Client: The target is the molybdopterin synthase catalytic subunit from Gammaproteobacteria: MQDVIEVQTEDFDQGALYDALRHDSLANGAIVTFSGLVRDFNQGHEVGDLFLEHYPAMTKVSLLNIVSAARARWHFGKVILIHRVGRLAQGEQIVFVGLTSAHRKDAFDGVQFIMDYLKTEAPFWKKESTSEGDKWVAASACDTQARLKWDKRDER

The starting minibinder is: MSERIRRRARRIARGFLEAFEKGTLDPEALLESFEEAAKEFSLEELLQIWLEMLRLVGEASPEARKYLRGEY

Here is the predicted structure of the unmutated complex.
């Protein structure tokens, strides 16, 4: 098995992952990688850690299916997909996607495809650390009003 | 997708949307919902339930849907 697809709480070493992609990759002259980091998502006020919840076995199946879908569309050499879960501090690594291909366009398209599907379909949900503790920030009146504005969508 | 899957997805989506509206979202409650479903559904069926729940939540409340995806 050449694909490395992991869901883990532990950090990872991007240099080691890149070396694994490069190893014995003479037929695949392009390597493309993407790294996602925890950002400040509470703009301008105290920000704690990001906490990603998931159902582990289902998450792994989802990632396997996403990579399988990408391989059905393009030809890759190696694929590495590492996604962290659990408590993550600002600036920590969340995700690494790397792959090799004989053609750089396929490598770029493949990474973008995988990331787009991770963002829209992967079974993660998040909570934020706040000064009040590690739980969902209660829906604000603004969030509630935005939701009510969208209630008319049931009429479509 | 089977009726069993659609029905479970609707139940989980409804619970999630109600908690979102009340400001009581609890990530552990969502995890517990999938742990309970795992007693009756295969892993592939659980993923189908998840995807259908995403669709239902997104239709009802795009804002609530934002809580069900990773942000980087």
């Amino acid at each position: 098995m050449q694909d490395v697809i992991e869901v883990q709480t532990e950090d990872f070493d991007q240099g080691a992952l890149y070396d694994a992609l490069r190893h014995d990759s003479l037929a695949n002259g392009a390597i493309v990688t993407f790294s996602g980091l925890v950002r400040d998502f509470n703009q301008g006020h105290e920000v704690g850690d990001l906490f990603l919840e998931h159902y582990p076995a289902m998450t792994k199946v989802s990632l396997l299916n996403i990579v399988s879908a990408a391989r059905a569309r393009w030809h890759f050499g190696k694929v590495i997909l590492i996604h962290r879960v659990g408590r993550l501090a600002q600036g920590e690594q969340i995700v690494f996607v790397g792959l090799t291909s004989a053609h750089r366009k396929d490598a770029f398209d493949g990474v973008q495809f995988i990331m787009d599907y991770l963002k829209t379909e992967a079974p993660f949900w998040k909570k934020e650390s706040t000064s009040e503790g590690d739980k969902w920030v209660a829906a604000s009146a603004c969030d509630t009003q935005a939701r009510l504005k969208w209630d008319k969508r049931d009429e479509r | 997708m089977s009726e069993r899957i659609r029905r479970r997805a609707r139940r989980i989506a409804r619970g999630f949307l109600e908690a979102f509206e009340k400001g009581t979202l609890d990530p552990e409650a969502l995890l517990e919902s999938f742990e309970e479903a795992a007693k009756e559904f295969s892993l592939e069926e659980l993923l189908q339930i998840w995807l259908e729940m995403l669709r239902l939540v997104g239709e009802a409340s795009p804002e609530a849907r934002k809580y069900l995806r990773g942000e980087y």

Consultant: Every structure and outcome here is predicted, and none comes from measurement.

Client: How does L25→F/E71→V stack up against the start, our reference?

Consultant: Roughly level in predicted binding, so the reference stays. Binder loop position 25 loses its contact with target W136, while V71 gains a backbone hydrogen bond to target K126. These and other small changes may offset one another.

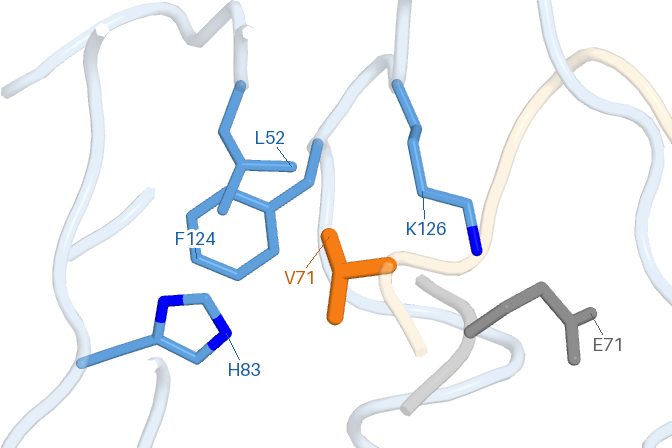
E71→V near target L52, H83, F124 and K126, with the old side chain gray, the new one orange and target residues blue. In every panel, a dashed line is a polar contact in that particular model; a bond that most other predictions lack is treated as absent in the text.

Client: True or false: E35→A makes a weaker binder.

Consultant: True, it is predicted to be weaker. E35, on the binder's second helix, rests against target Y55. With alanine the binder cannot be placed reliably, perhaps because this design needs that packing.

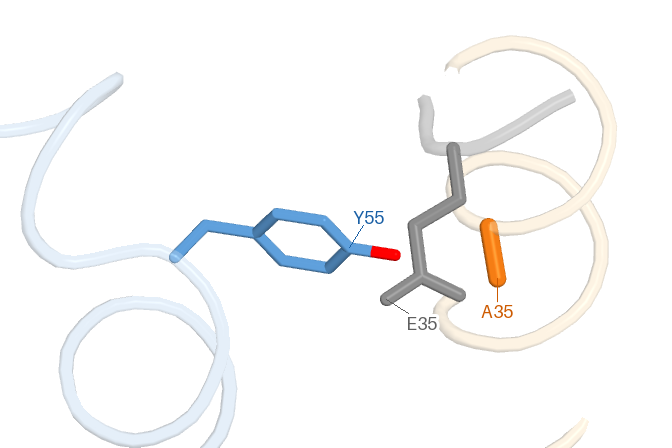
E35→A beside target Y55.

Client: Does P27→Q/Y72→F strengthen the hold on the target?

Consultant: No, modelled binding gets weaker, and the placement becomes uncertain. Binder loop residue P27 normally lies against target K127 and W136, its backbone hydrogen-bonded to W125, whereas binder Y72 has no stable contact. That makes losing proline the likelier cause, though neither substitution is isolated.

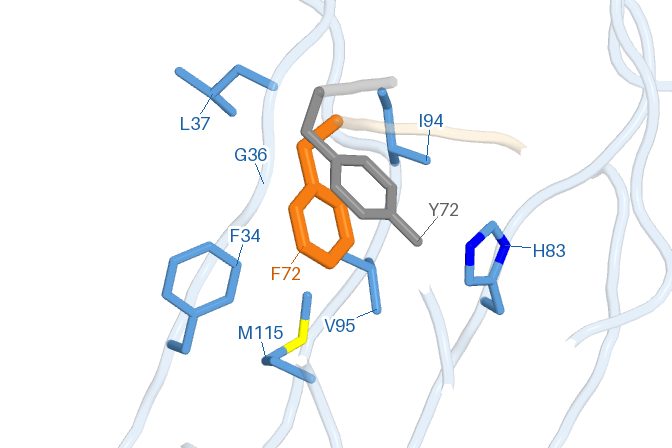
Y72→F, laid onto the earlier pose, near target F34, H83, V95 and M115.

Client: Predict the consequence of F20→Y/L43→P/L51→E for target engagement.

Consultant: Probably no change, so the start remains the reference. Binder position 20 makes no lasting contact either way, and P43 meets target A57 as leucine does. Position 51 loses a faint touch on target E121. Binder E44 gains contact with target V61, but binder W50 loses its hydrogen bond to the E121 backbone.

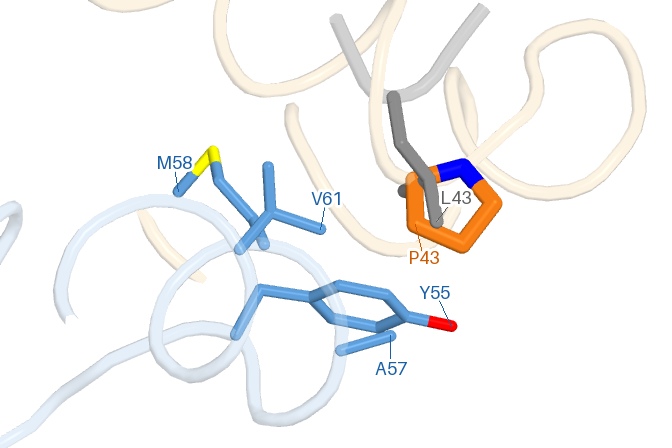
L43→P near target Y55, A57, M58 and V61.

Client: Could E35→L/L43→Y weaken the interaction?

Consultant: Yes, it is expected to. The original residues sit against target Y55 and A57 respectively, and the variant has no dependable binding arrangement. Tyrosine may be too bulky beside A57, but either substitution could be responsible.

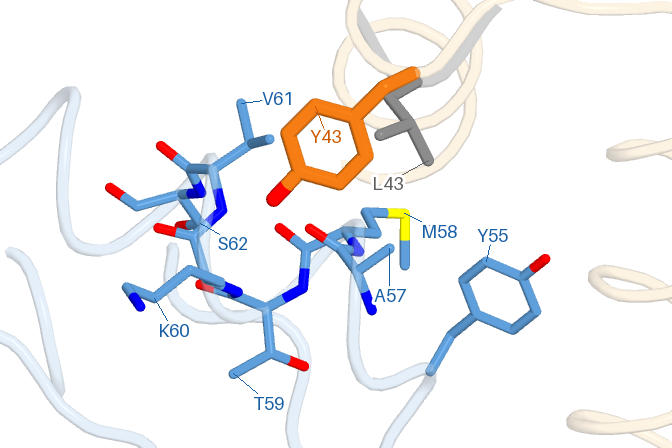
L43→Y, laid onto the earlier pose, near target Y55, A57, M58 and V61.

Client: How does L43→P alone compare with the reference?

Consultant: Ahead in predicted binding, and it becomes the reference. Proline keeps the contact with target A57. Far away, binder G70 gains a backbone hydrogen bond with target K119, and binder E71 reaches target A139. Proline often suits the beginning of a helix and may steady the third one here. Its earlier companions, F20→Y/L51→E, apparently cancel the benefit.

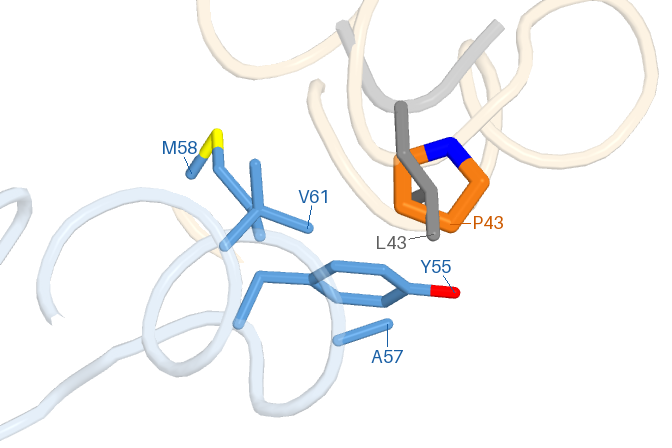
L43→P beside target Y55, A57, M58 and V61.

Client: True or false: E28→D/E35→A/Y67→K weakens binding.

Consultant: False, computed binding is stronger, and this is the new reference. D28 keeps a salt bridge with target K127 and, in this model, avoids the like charge of E53. A35 only grazes target Y55, and K67 gives up tyrosine's packing on target W136, V137 and A138. The binder shifts, bringing its L68 onto target W125 and into backbone pairing with K126, while its R69 bonds to the target K119 backbone. Since E35→A alone is unfavorable earlier, its partners or the changed setting probably compensate.

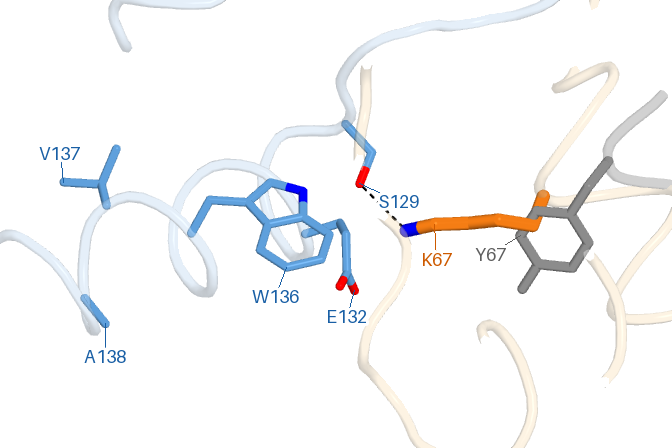
Y67→K near target W136, V137 and A138.

Client: Does L31→Y/A38→W tighten the binder's hold?

Consultant: No, predicted binding gets far weaker, with no trustworthy placement. Binder L31 fits against target E53 and W125, and binder A38 against target Y55. Two larger rings plausibly overcrowd this face of the second helix.

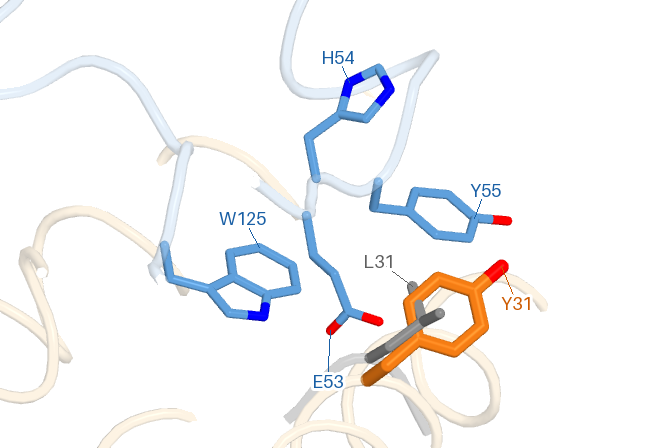
L31→Y, laid onto the earlier pose, near target E53, H54, Y55 and W125.

Client: What do you predict L68→W does to engagement?

Consultant: Probably much weaker engagement. Leucine's packing on target W125 and backbone bond with K126 both vanish. The binder sits differently, with tryptophan merely brushing target Y55 and W136. The large ring seemingly cannot fit where leucine lets the backbones pair.

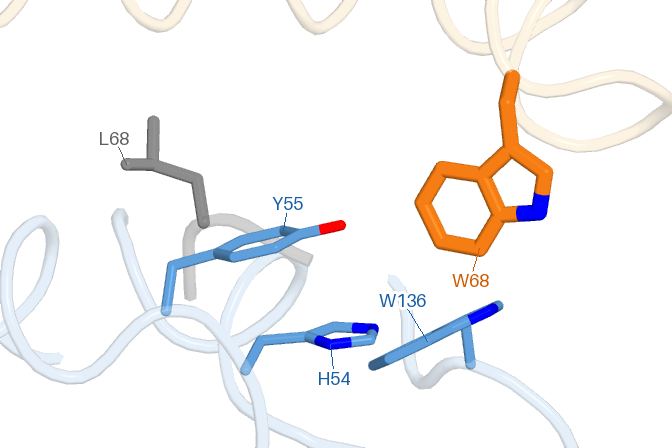
L68→W near target H54, Y55 and W136, with the old binder laid onto the new pose.

Client: Could P43→N/E44→V/L68→S weaken the interaction?

Consultant: Yes, a large loss is predicted, and no clear binding mode emerges. The replaced residues contact target A57, V61 and W125 respectively. Small, polar serine is a poor stand-in for leucine against an aromatic ring, and the favorable proline goes too, so the blame cannot be assigned.

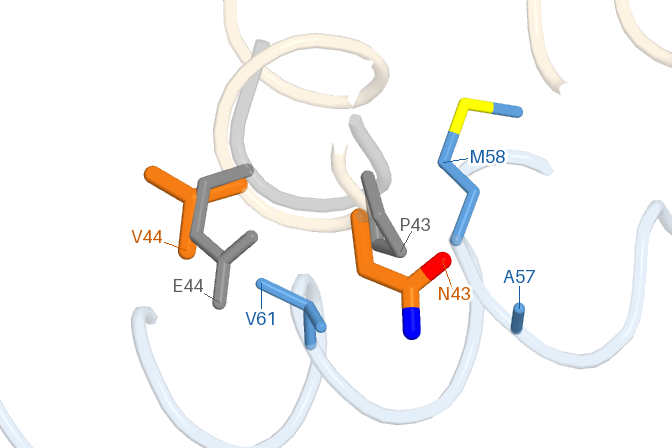
P43→N/E44→V near target A57, M58 and V61.

Client: How does D26→V/E44→M/W50→V stack up?

Consultant: Far behind the reference in modelled binding, without a reliable placement. Binder D26 only skims target W136, and binder E44 meets target V61. Binder W50, however, nestles among target M58, A122, P123 and W125 and hydrogen-bonds to the E121 backbone. Valine has neither that broad surface nor the ring NH, making it the main suspect of the three.

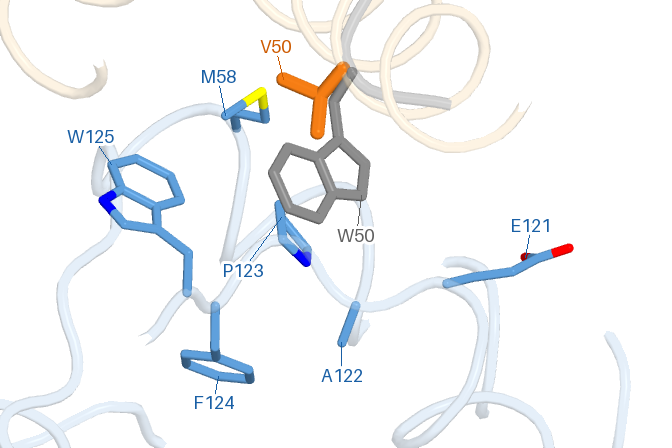
W50→V, laid onto the earlier pose, near target M58, E121, P123 and W125.

Client: True or false: G70→W/Y72→W makes a weaker binder.

Consultant: False, it is predicted to be stronger and becomes the reference. In the binder's tail, glycine hardly reaches target K126, but W70 covers target L50, L52, H83 and F124. Position 72 trades its hydrogen bond and packing with H83 for target F34, G36, V95, M115, L118 and K119. The binder shifts, and its L25 leaves target W136. Burying this largely hydrophobic surface probably explains the gain.

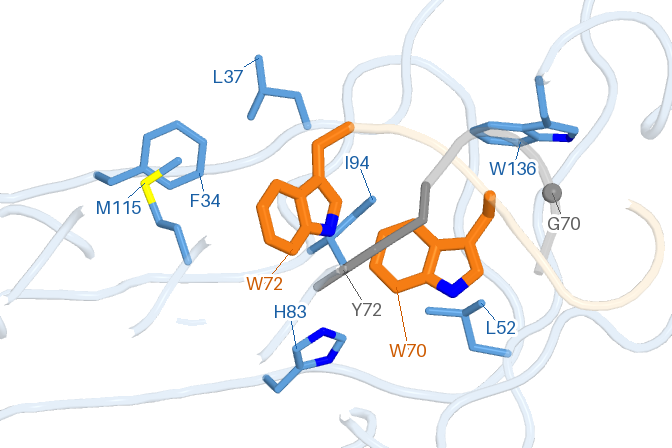
G70→W/Y72→W near target F34, L52, H83 and M115, with the old binder laid onto the new pose.

Client: Does A35→W/K67→L/W72→Q strengthen binding?

Consultant: No, computed binding is far weaker. W35 leans on target Y55 and L67 engages target W136 and A138, where the old residues make only glancing contacts. But Q72 abandons the hydrophobic pocket, and in the shifted binder L68 loses target W125 and K126. The new contacts seem a poor exchange.

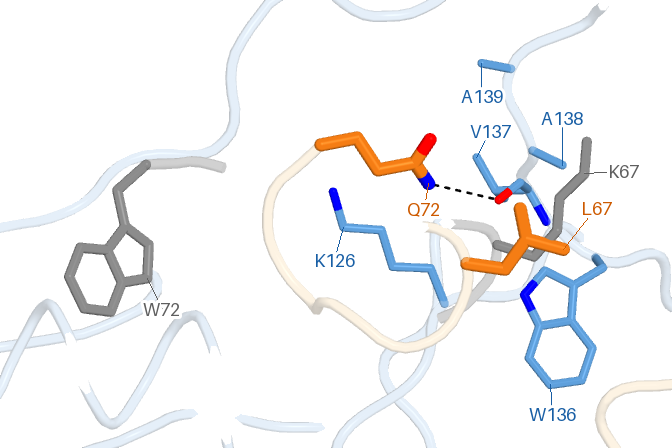
K67→L/W72→Q near target K126, W136 and A138, with the old binder laid onto the new pose.

Client: Predict the effect of W70→F on engagement.

Consultant: Probably weaker engagement. Phenylalanine keeps target L52 and H83 and adds I94 and K126, but loses L50 and F124. Binder L68 also comes off target W125. Tryptophan's larger ring system appears to span this patch better.

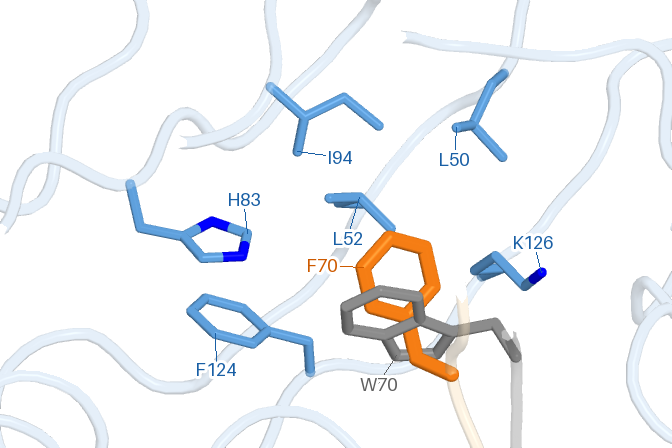
W70→F near target L50, L52, H83 and F124, with the old binder laid onto the new pose.

Client: Could P43→R/L47→S/K66→R weaken the interaction?

Consultant: Yes, it is expected to weaken greatly. R43 retains target A57 and adds V61, and position 66 goes from no stable contact to grazing target A139. S47 offers a hydrogen bond to target S62 in place of leucine's packing across M58, V61, S62 and P123. Binder L68 again loses its partners. Lost hydrophobic cover is a plausible cause, as is removing the proline.

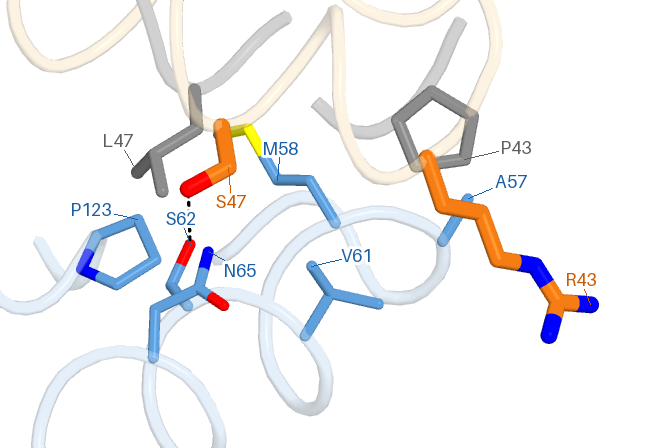
P43→R/L47→S near target A57, M58, V61, S62 and P123.

Client: Where does W72→Y stand against the reference?

Consultant: Ahead in predicted binding, so it takes over as the reference. Tyrosine gives up target F34 and G36, keeps V95, M115, L118 and K119, and adds packing and a hydrogen bond with H83. Binder K66 gains a backbone bond to target K126. A ring tipped with a hydroxyl seems well matched to a greasy pocket containing histidine. With the original Y72 restored, the tail's net gain belongs to G70→W.

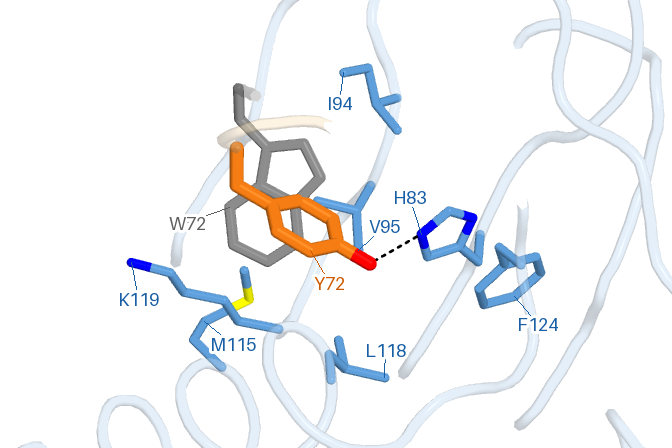
W72→Y near target H83, V95, M115, L118 and K119.

Client: True or false: K67→Y weakens binding.

Consultant: True, modelled binding weakens. Lysine scarcely meets target K126, while tyrosine lies along target W136, V137 and A138, with a backbone bond to W136. Yet the binder shifts, and its L47, K66 and L68 lose contacts with target P123, K126 and W125 respectively. Tyrosine may draw it away from a better seat, which also fits the shift in the design carrying K67→L.

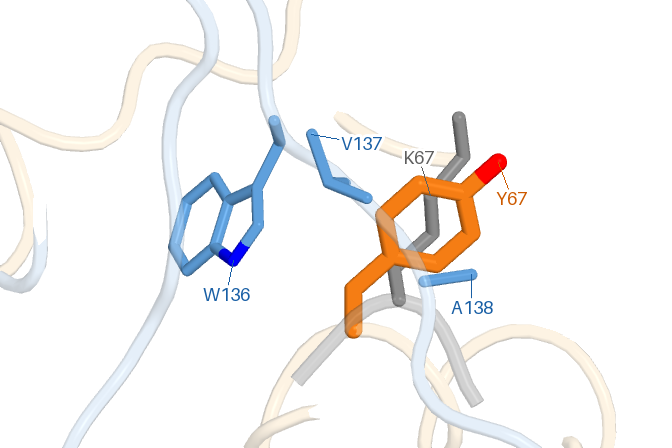
K67→Y near target W136, V137 and A138, with the old binder laid onto the new pose.

Client: Does D28→K/L31→R/L68→F strengthen the hold?

Consultant: No, predicted binding becomes far weaker. R31 swaps packing on target E53 and Y55 for a salt bridge with E53, but K28 forfeits the bridge to target K127. As the binder shifts, F68 leaves target W125 and K126 for W136, and binder R69 loses its bond to target K119. This echoes L68→W, although the charge changes may contribute.

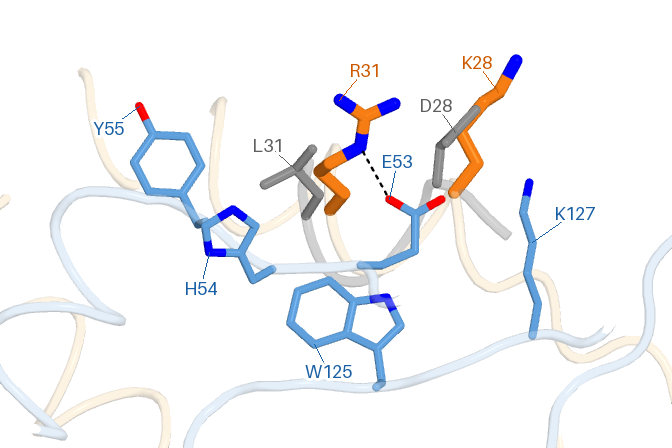
D28→K/L31→R near target E53, Y55, W125 and K127.

Client: Which design is best overall?

Consultant: The one differing from the start by E28→D/E35→A/L43→P/Y67→K/G70→W. It is predicted to bind far better, with a confidently modelled interface: MSERIRRRARRIARGFLEAFEKGTLDPDALLESFAEAAKEFSPEELLQIWLEMLRLVGEASPEARKKLRWEY

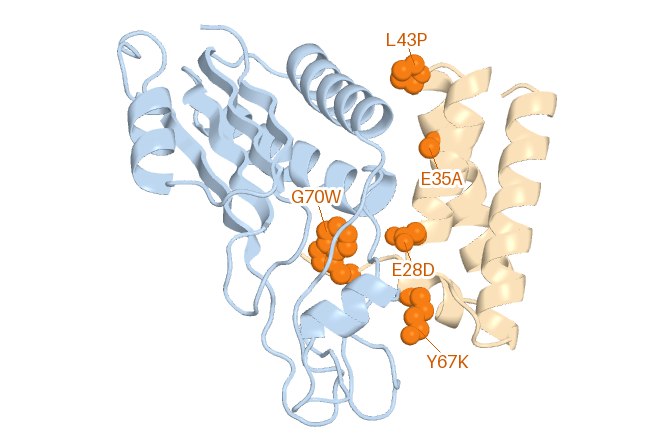
The whole final complex, with the target pale blue, the binder pale orange and side chains that differ from the start as orange spheres.

Client: What does this target want from a binder?

Consultant: The predictions favor a hydrophobic helical face, with binder L30, L31, F34, L46, L47 and W50 covering target Y55, M58, P123 and W125. At its edges, they favor proline at binder position 43 and retain an acid at 28 opposite target K127, although target E53 remains close by.

Toward the binder's tail, they favor leucine at 68, lying on target W125 and pairing backbones with K126, while binder R69 bonds to the target backbone. Position 70 does best with tryptophan, across target L50, L52 and F124, and position 72 with tyrosine, which combines pocket packing with a bond to target H83.

They disfavor tryptophan at binder position 68, phenylalanine in place of W70, and tyrosine at 67, despite its extra contacts around target W136. Shrinking binder L47 or W50, enlarging L31 and A38, or putting glutamine at 72 also looks risky, though that evidence comes only from combined substitutions.